Mutating a minibinder against a bacterial putative pre-16S rRNA nuclease

The target is a putative pre-16S rRNA nuclease from bacteria.

Target sequence: MIKYLGIDYGLAHIGLATSEHTLATPLPSLYNDSTVFLRLTSIVREQGITHIVCGIPEGTLAPKVIQFAEELESIAGLKVVLTPETLSSQEAKHKLHEARASLAKKKNDHAYAACLILEDYLELNNVVY

Starting binder sequence: HLSEEEREKKVYDVILEESMKAWRASRKGPGAHMRQARKSLRLLDKAAEKYGISDRQADRLMNEASVERRKRVRAEKKATGEPITEADQ

Folding the sequences together gives this model.
């Protein structure tokens, strides 16, 4: 059974989403703190994740995302596919703007970004329902 | 024989202890952090197996222990004068 985890990496927060098909469901975001790998491994196991996709932005954050992906691969034992964030970042900002007025729980804004990253990846790679 | 609550408590204690070790290791650098994370995962796996704790239960216990871990980290940083970060809240 294929189940994807989408990741929006940030210096302070890690946004998460899952998908079995083309539509992504947000998961609660994590702080990017000392327990991040323990918590991600726990989520991978509990959710039955088989594939991990992580957005990678242009610019100076990219080396940190690459290091993060390598460490996660080592710990979780799953390959982490890096996908460009340029379009996903703009779509995430658009989604957050549209949701701003209706959400009291804005602390998980990164989760919606992770949804967009994952959905964009799955669409471009023609994942079948 | 231990009740489910008692078994969860055993694994919670391991989670909390290993979370604090991960925090201490992270302060020493990424190499130490990764070595400790691998060791901690093995210990958590063994504890979960020993006490019959499912992956769903373990994830919940991890979330619960994070509150106490942040409290302990704040206390240690306060004692040393180190600034509190958003992740410590």
């Amino acid at each position: 059974m294929i189940k994807y985890l989408g990741i929006d990496y940030g210096l302070a927060h890690i946004g998460l989403a899952t998908s079995e098909h083309t539509l992504a469901t947000p998961l609660p975001s994590l702080y990017n703190d000392s327990t991040v790998f323990l918590r991600l491994t726990s989520i991978v196991r509990e959710q039955g994740i088989t594939h991990i996709v992580c957005g990678i932005p242009e610019g100076t954050l990219a080396p940190k995302v690459i290091q993060f992906a390598e460490e996660l691969e080592s710990i979780a034992g799953l390959k982490v596919v890096l996908t460009p964030e340029t379009l996903s970042s703009q779509e995430a900002k658009h989604k957050l703007h549209e949701a701003r007025a209706s959400l009291a729980k804005k602390k998980n804004d990164h989760a919606y970004a992770a949804c967009l990253i994952l959905e964009d990846y799955l669409e471009l790679n023609n994942v079948v329902y | 024989h231990l009740s489910e609550e008692e078994r969860e408590k055993k694994v919670y204690d391991v989670i909390l202890e290993e979370s604090m070790k991960a925090w201490r290791a992270s302060r020493k650098g990424p190499g130490a952090h990764m070595r400790q994370a691998r060791k901690s995962l093995r210990l958590l796996d063994k504890a979960a197996e020993k006490y019959g704790i499912s992956d769903r239960q373990a994830d919940r216990l991890m979330n619960e222990a994070s509150v106490e871990r942040r409290k302990r980290v704040r206390a240690e940083k306060k004692a040393t004068g180190e600034p509190i970060t958003e992740a410590d809240q």

Nothing here comes from an experiment: every structure and every effect on binding is a computed prediction.

The first mutant combines M34H and A58Y. Binder Met34, on helix 2, packs against the target's Phe37, Glu71 and Ile75, while binder Ala58, on helix 3, only grazes target Ser42. In this mutant, predicted recognition of the target is far poorer than in the starting design, which remains the incumbent, the best design so far. No reliable bound arrangement emerges. Histidine may be too polar and rigid for a largely greasy patch, but this pair alone cannot tell us which mutation is responsible.

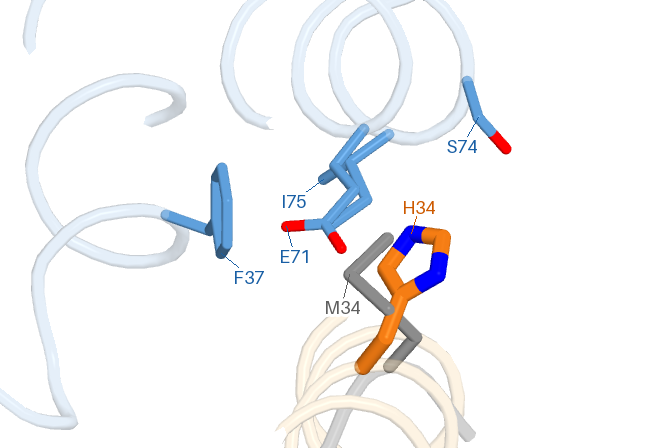
M34H beside target Phe37, Glu71 and Ile75, with the old side chain gray, the new one orange and target residues blue. Throughout, dashed lines are the polar contacts of just the one model drawn; only those that persist from model to model count as bonds in the text.

N63D changes a helix 3 asparagine that hydrogen-bonds to the target's Arg39. Applied to the incumbent, it is predicted to disfavor binding strongly, and the binder has no dependable placement. An aspartate facing an arginine looks like an easy salt bridge, so the site may depend on the neutral amide itself more than on charge attraction.

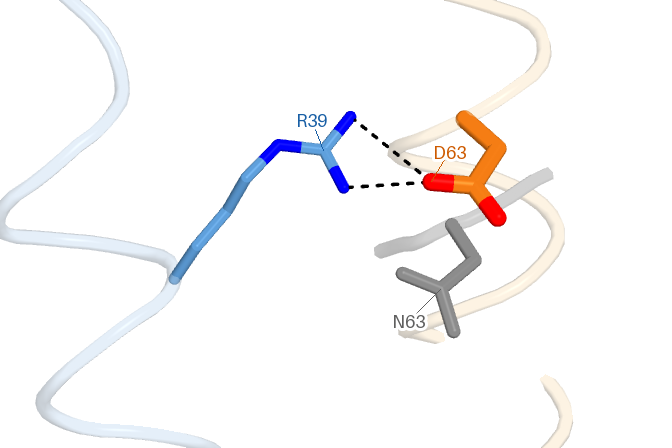
N63D next to target Arg39.

N63P with R69D alters the same asparagine along with binder Arg69, which forms a salt bridge with target Asp33 and rests on target Thr35. The pair seems to diminish predicted affinity greatly, leaving the complex unresolved. Either could be to blame: proline disrupts a helix and lacks the amide that reached Arg39, and the new aspartate would face another acid.

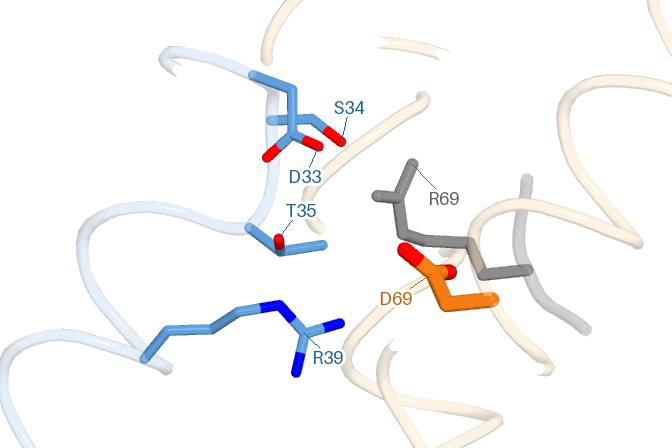
R69D with target Asp33, Thr35 and Arg39.

R38K and D45N both lie on helix 2. Binder Arg38 hydrogen-bonds to target Ser74, and binder Asp45 forms a salt bridge with target Arg45. The prediction places this mutant far below the incumbent, without a trustworthy docked structure. Although both mutations look conservative, lysine is shorter than arginine and offers fewer hydrogen-bonding geometries, and asparagine gives up a charge. Their shares of the loss cannot be separated.

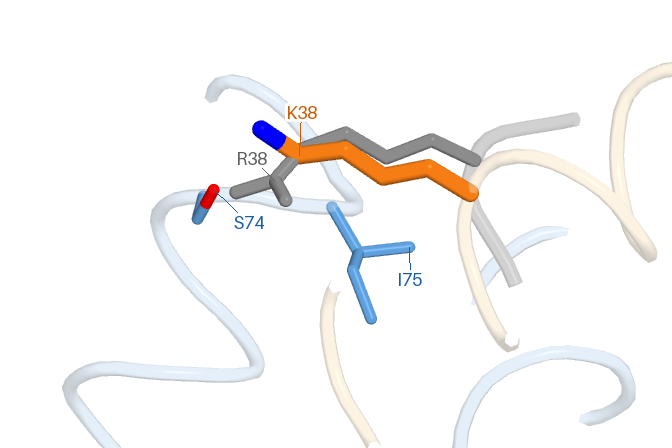
R38K near target Ser74 and Ile75.

L41E with M62L changes two hydrophobic residues. Binder Leu41 lies against the target's Leu38, Thr41 and Ile75, and binder Met62 against its Leu38 and Arg39. This mutant probably binds much worse, as modelled, and its position on the target is uncertain. Burying a carboxylate among nonpolar side chains is costly, which makes L41E a natural suspect, though branched leucine may also fit poorly where flexible methionine sat.

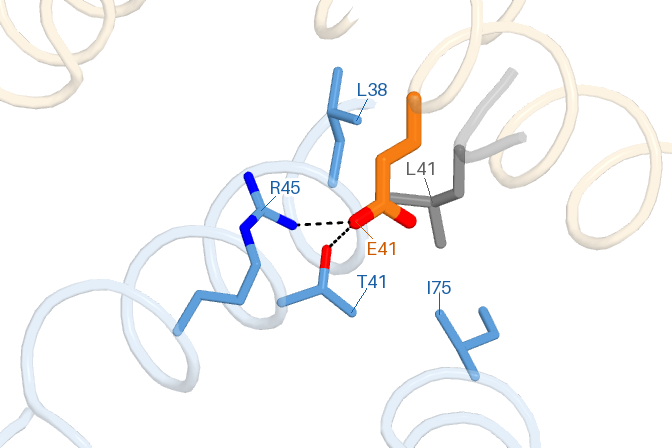
L41E among target Leu38, Thr41, Arg45 and Ile75.

A58Y now appears alone, replacing the alanine that just brushes target Ser42. In this mutant, predicted recognition is improved, and it becomes the incumbent. Binder Tyr58 packs on Ser42, while its neighbor Asp59 stops packing on target Glu46. The ring plausibly covers surface that a methyl group could hardly reach. The result also points to M34H, alone or in combination with the tyrosine, as the trouble in the first mutant.

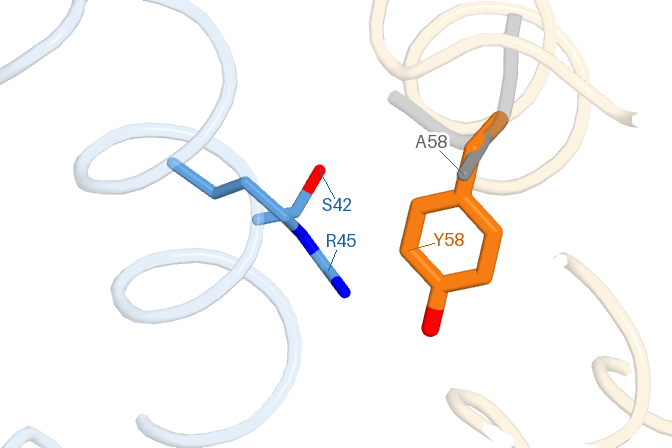
A58Y beside target Ser42 and Arg45.

N63M puts methionine in place of the binder asparagine that bonds to target Arg39. Applied to the new incumbent, it heavily disfavors binding in the prediction, and no credible complex forms. Methionine suits a helix but is a poor hydrogen-bond partner. With aspartate also failing here, the likely requirement is a side chain that is both polar and uncharged.

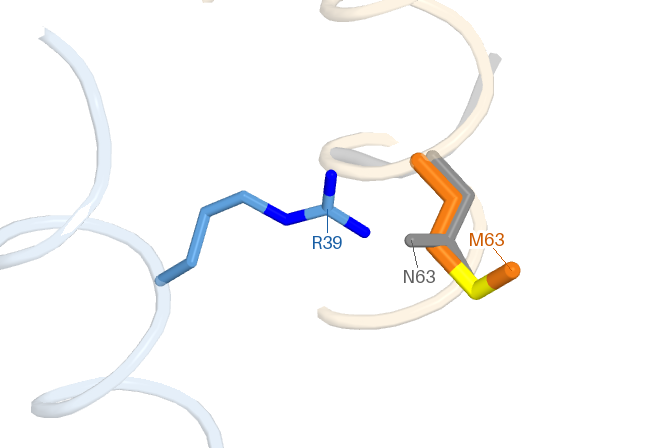
N63M near target Arg39, overlaid on the earlier design's pose.

E18P changes a helix 1 glutamate that has no consistent contact with the target. It seems to diminish computed affinity sharply, and the binder finds no settled position. The likely cause lies in the fold: proline has no backbone amide hydrogen to donate and can kink a helix, displacing residues that do meet the target.

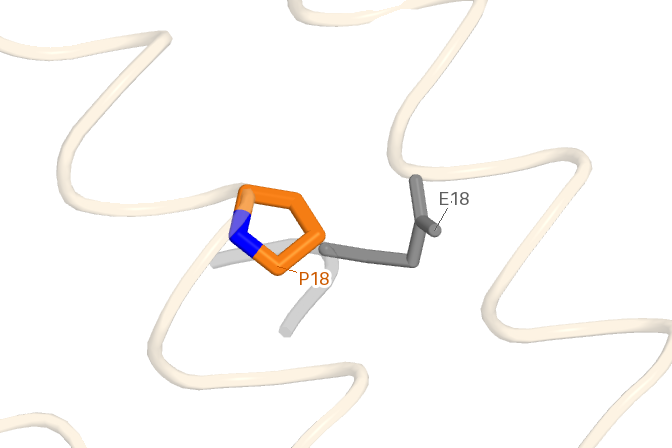
E18P, with no target residue close enough to be drawn.

S19R and P30F enlarge two residues that make only glancing contact, binder Ser19 with target Thr35 and Leu38, and binder Pro30 with target Gln67 and Glu71. The prediction puts the pair far below the incumbent and yields no reliable complex. Arginine may crowd the interface, or helix 2 may need the proline near its start; neither mutation is tested alone.

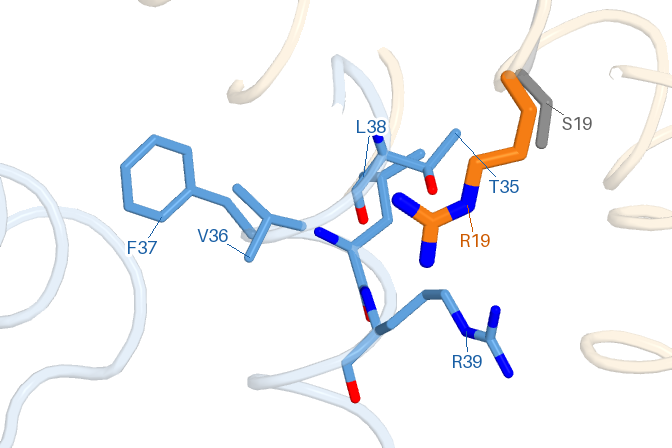
S19R near target Thr35, Leu38 and Arg39, overlaid on the earlier design's pose.

R38I replaces the binder arginine that hydrogen-bonds to target Ser74. The mutant is predicted to bind much worse, with no convincing placement. Isoleucine is short, branched and unable to make that bond, so the position probably needs reach and a polar tip. The earlier loss with R38K is compatible with a preference for arginine in particular.

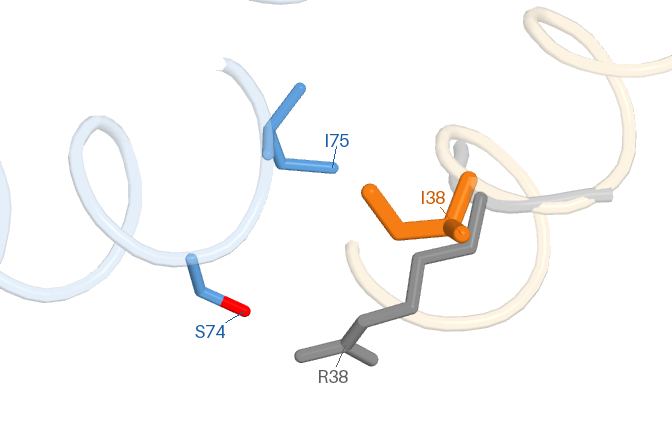
R38I near target Ser74 and Ile75, overlaid on the earlier design's pose.

R70Q removes a positive charge on helix 3 that sits close to the target's equally positive Arg39. In this mutant, predicted recognition is far poorer than in the incumbent, and the bound arrangement is undefined. The contacts do not explain this, since relieving repulsion ought to help. An apparent flaw in a model can belong to a residue that matters for other reasons.

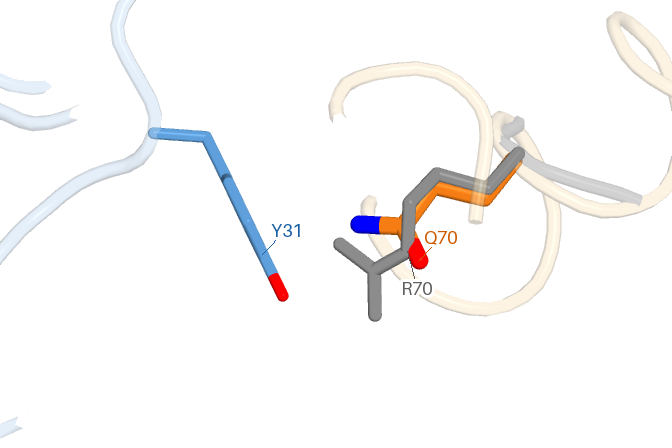
R70Q near target Tyr31, overlaid on the earlier design's pose.

A22G removes the methyl group of a helix 1 alanine that lightly touches target Ser34 and Leu38. Applied to the incumbent, it is expected to disfavor binding severely, and no dependable complex results. Glycine both loosens a helix and leaves a gap, and either effect could make this small contact more important than it looks.

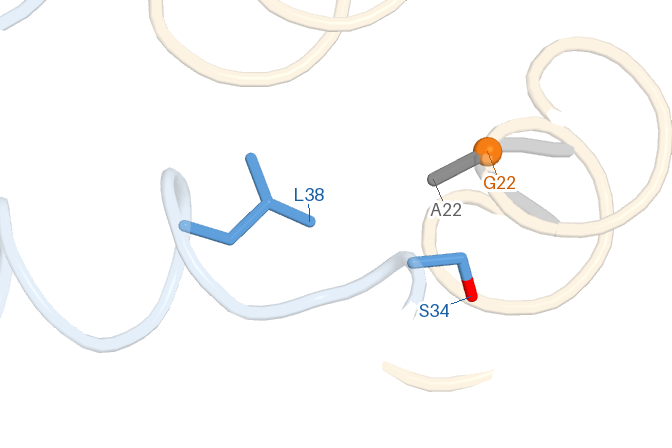
A22G near target Ser34 and Leu38, overlaid on the earlier design's pose.

H33R comes paired with D45N. Binder His33 hydrogen-bonds to the backbone of target Ser34 and packs on that residue and Phe37, while binder Asp45 pairs with target Arg45. Together they seem to diminish predicted affinity, and the incumbent stays. Binder Arg33 trades the histidine's contacts for a salt bridge with target Glu71, Asn45 holds the target's Arg45 by a hydrogen bond only, and binder Asp59 packs on target Glu46 again. The new salt bridge apparently cannot repay what the two mutations give up.

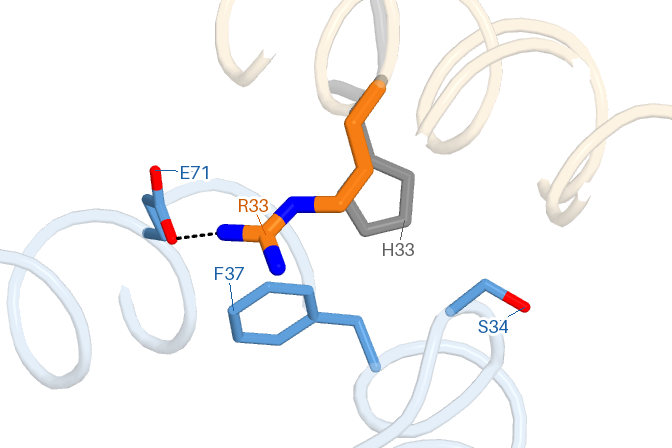
H33R with target Ser34, Phe37 and Glu71.

A22V returns to the binder alanine that skims target Ser34 and Leu38. The prediction places it far above the incumbent, which it replaces, so A58Y and A22V are both carried forward. Val22 packs on Ser34, and contacts appear elsewhere too: binder Arg38 on target Ile75, binder Asp59 on target Glu46, and binder Arg70 on target Tyr31. Where glycine took bulk away, valine adds a little, probably filling a gap and seating the whole binder more snugly.

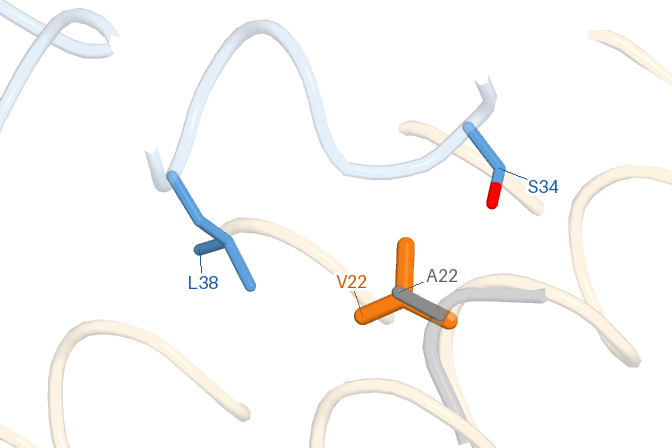
A22V beside target Ser34 and Leu38.

V67A trims a helix 3 valine that makes no lasting contact with the target. The mutant probably binds about equally, as computed, and the incumbent is kept. The alanine makes no steady contact either. Unlike the proline at binder position 18, it is comfortable in a helix, which may be why this change goes unnoticed.

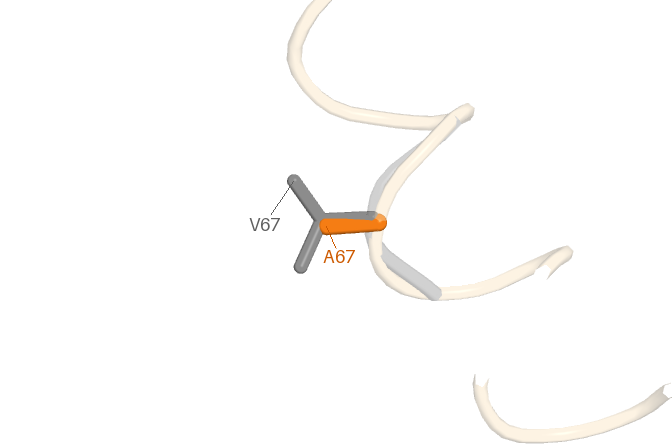
V67A, with no target residue near enough to be drawn.

A37W puts the largest side chain on helix 2, where binder Ala37 just reaches target Leu38 and Ile75. In this mutant, predicted recognition is much poorer, and the binder cannot be placed with confidence. Tryptophan suits those neighbors chemically but probably has no room. A faint contact can mean either spare space or a tight spot that only a small residue fits.

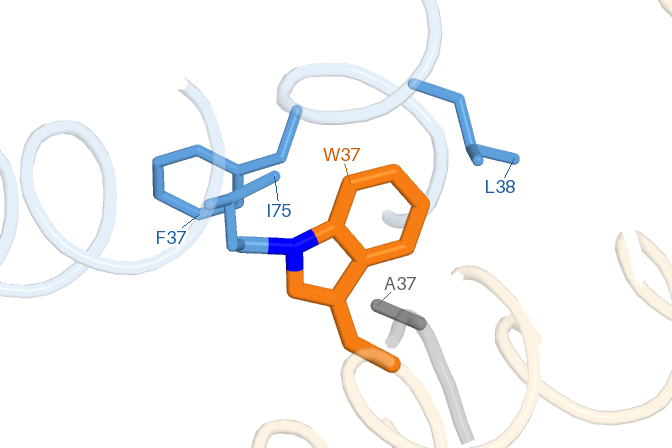
A37W among target Phe37, Leu38 and Ile75.

V22S swaps the binder valine resting on target Ser34 for a smaller, polar residue. Applied to the incumbent, it is predicted to disfavor binding markedly. Ser22 only grazes target Ser34 and Leu38, and binder Arg38 loses its packing on target Ile75. Glycine, alanine, serine and valine together suggest that this position rewards modest nonpolar bulk, for which a hydroxyl is no substitute.

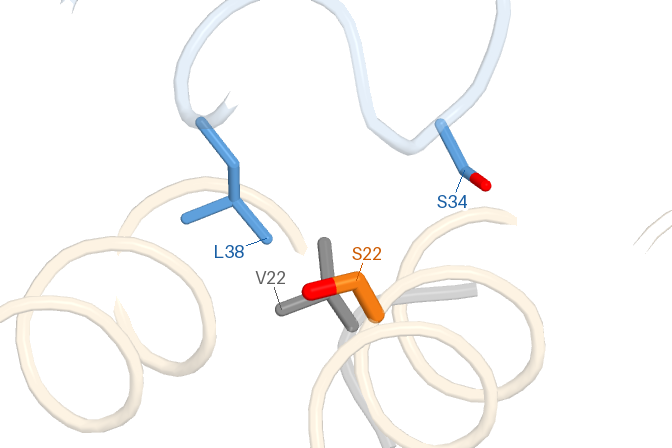
V22S beside target Ser34 and Leu38.

A87K changes an alanine in the binder's terminal loop that lies on target Tyr31. It seems to leave predicted affinity intact and is not carried forward. Lys87 hydrogen-bonds to the backbone of target Asn32 and packs on Asn32 and Asp33 instead of Tyr31, while binder Glu86 gains contact with target Leu103. Extra contacts from a presumably mobile tail may simply offset the one surrendered.

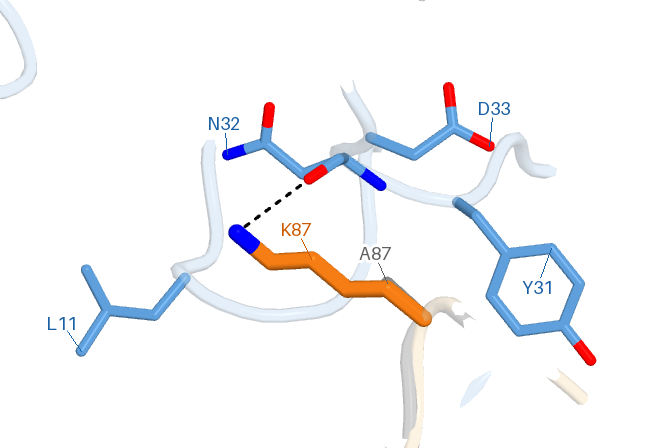
A87K with target Tyr31, Asn32 and Asp33.

S40A and D59V each replace a polar residue with a nonpolar one. In the incumbent, binder Ser40 has no stable target contact, while binder Asp59 hydrogen-bonds to target Ser42 and presses against the like-charged target Glu46. The prediction places the pair above the incumbent, and both are kept. Ala40 packs on target Leu38, Val59 on target Ser42 and Glu46, and binder Glu86 now touches target Ala12. Removing an acid from beside an acid may outweigh the lost hydrogen bond, and alanine suits a leucine neighbor, but neither mutation can be credited alone.

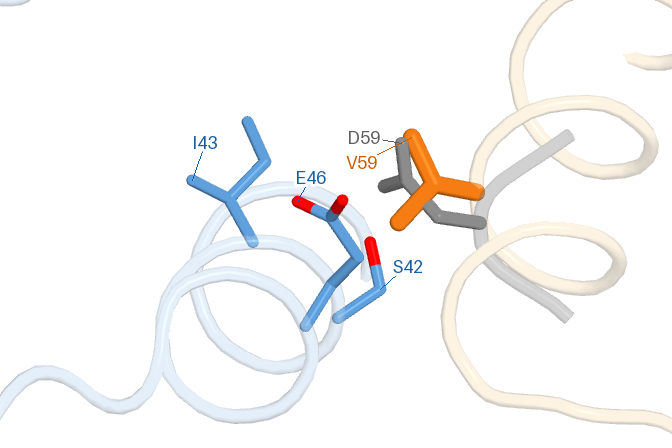
D59V beside target Ser42, Ile43 and Glu46.

This mutant is the best design overall. It carries A22V, S40A, A58Y and D59V, has a confidently modelled interface, and is predicted to bind far better than the starting design.

Final binder sequence: HLSEEEREKKVYDVILEESMKVWRASRKGPGAHMRQARKALRLLDKAAEKYGISDRQYVRLMNEASVERRKRVRAEKKATGEPITEADQ

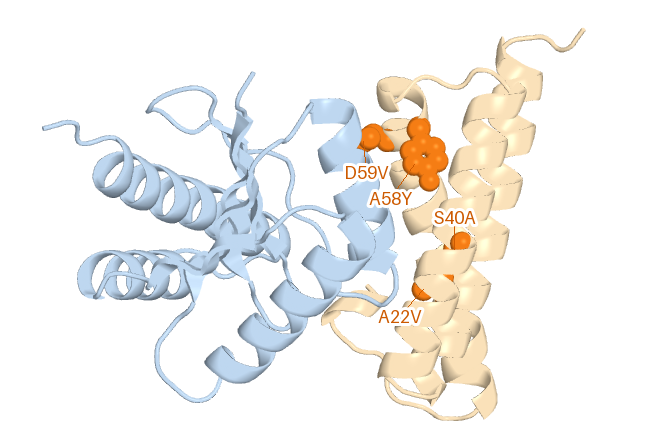
The final complex, with the target pale blue, the binder pale orange and the side chains that differ from the start as orange spheres.

The predictions favor a binder that covers the target's Phe37, Leu38 and Ile75 with well-fitted nonpolar side chains: Met34, Leu41 and Met62, with small residues at binder positions 37 and 40. The clearest gain comes from valine at binder position 22, against target Ser34. Around target Ser42 and Glu46, they favor an aromatic ring at binder position 58 and, on the evidence of a paired change, valine over aspartate at 59.

Around this core, the predictions favor keeping specific polar partners: binder Asn63 for target Arg39 and binder Arg38 for target Ser74. Binder His33 on target Ser34, and the salt bridges from binder Asp45 to target Arg45 and binder Arg69 to target Asp33, also look worth keeping, though they change only in double mutants. Binder Arg70 is preferred to glutamine despite its like-charged neighbor, while positions 67 and 87 tolerate the replacements tried. The predictions argue against proline or glycine within the helices, great bulk at position 37, polar or charged groups in the hydrophobic core, and trading a fitted contact for a salt bridge that merely looks attractive.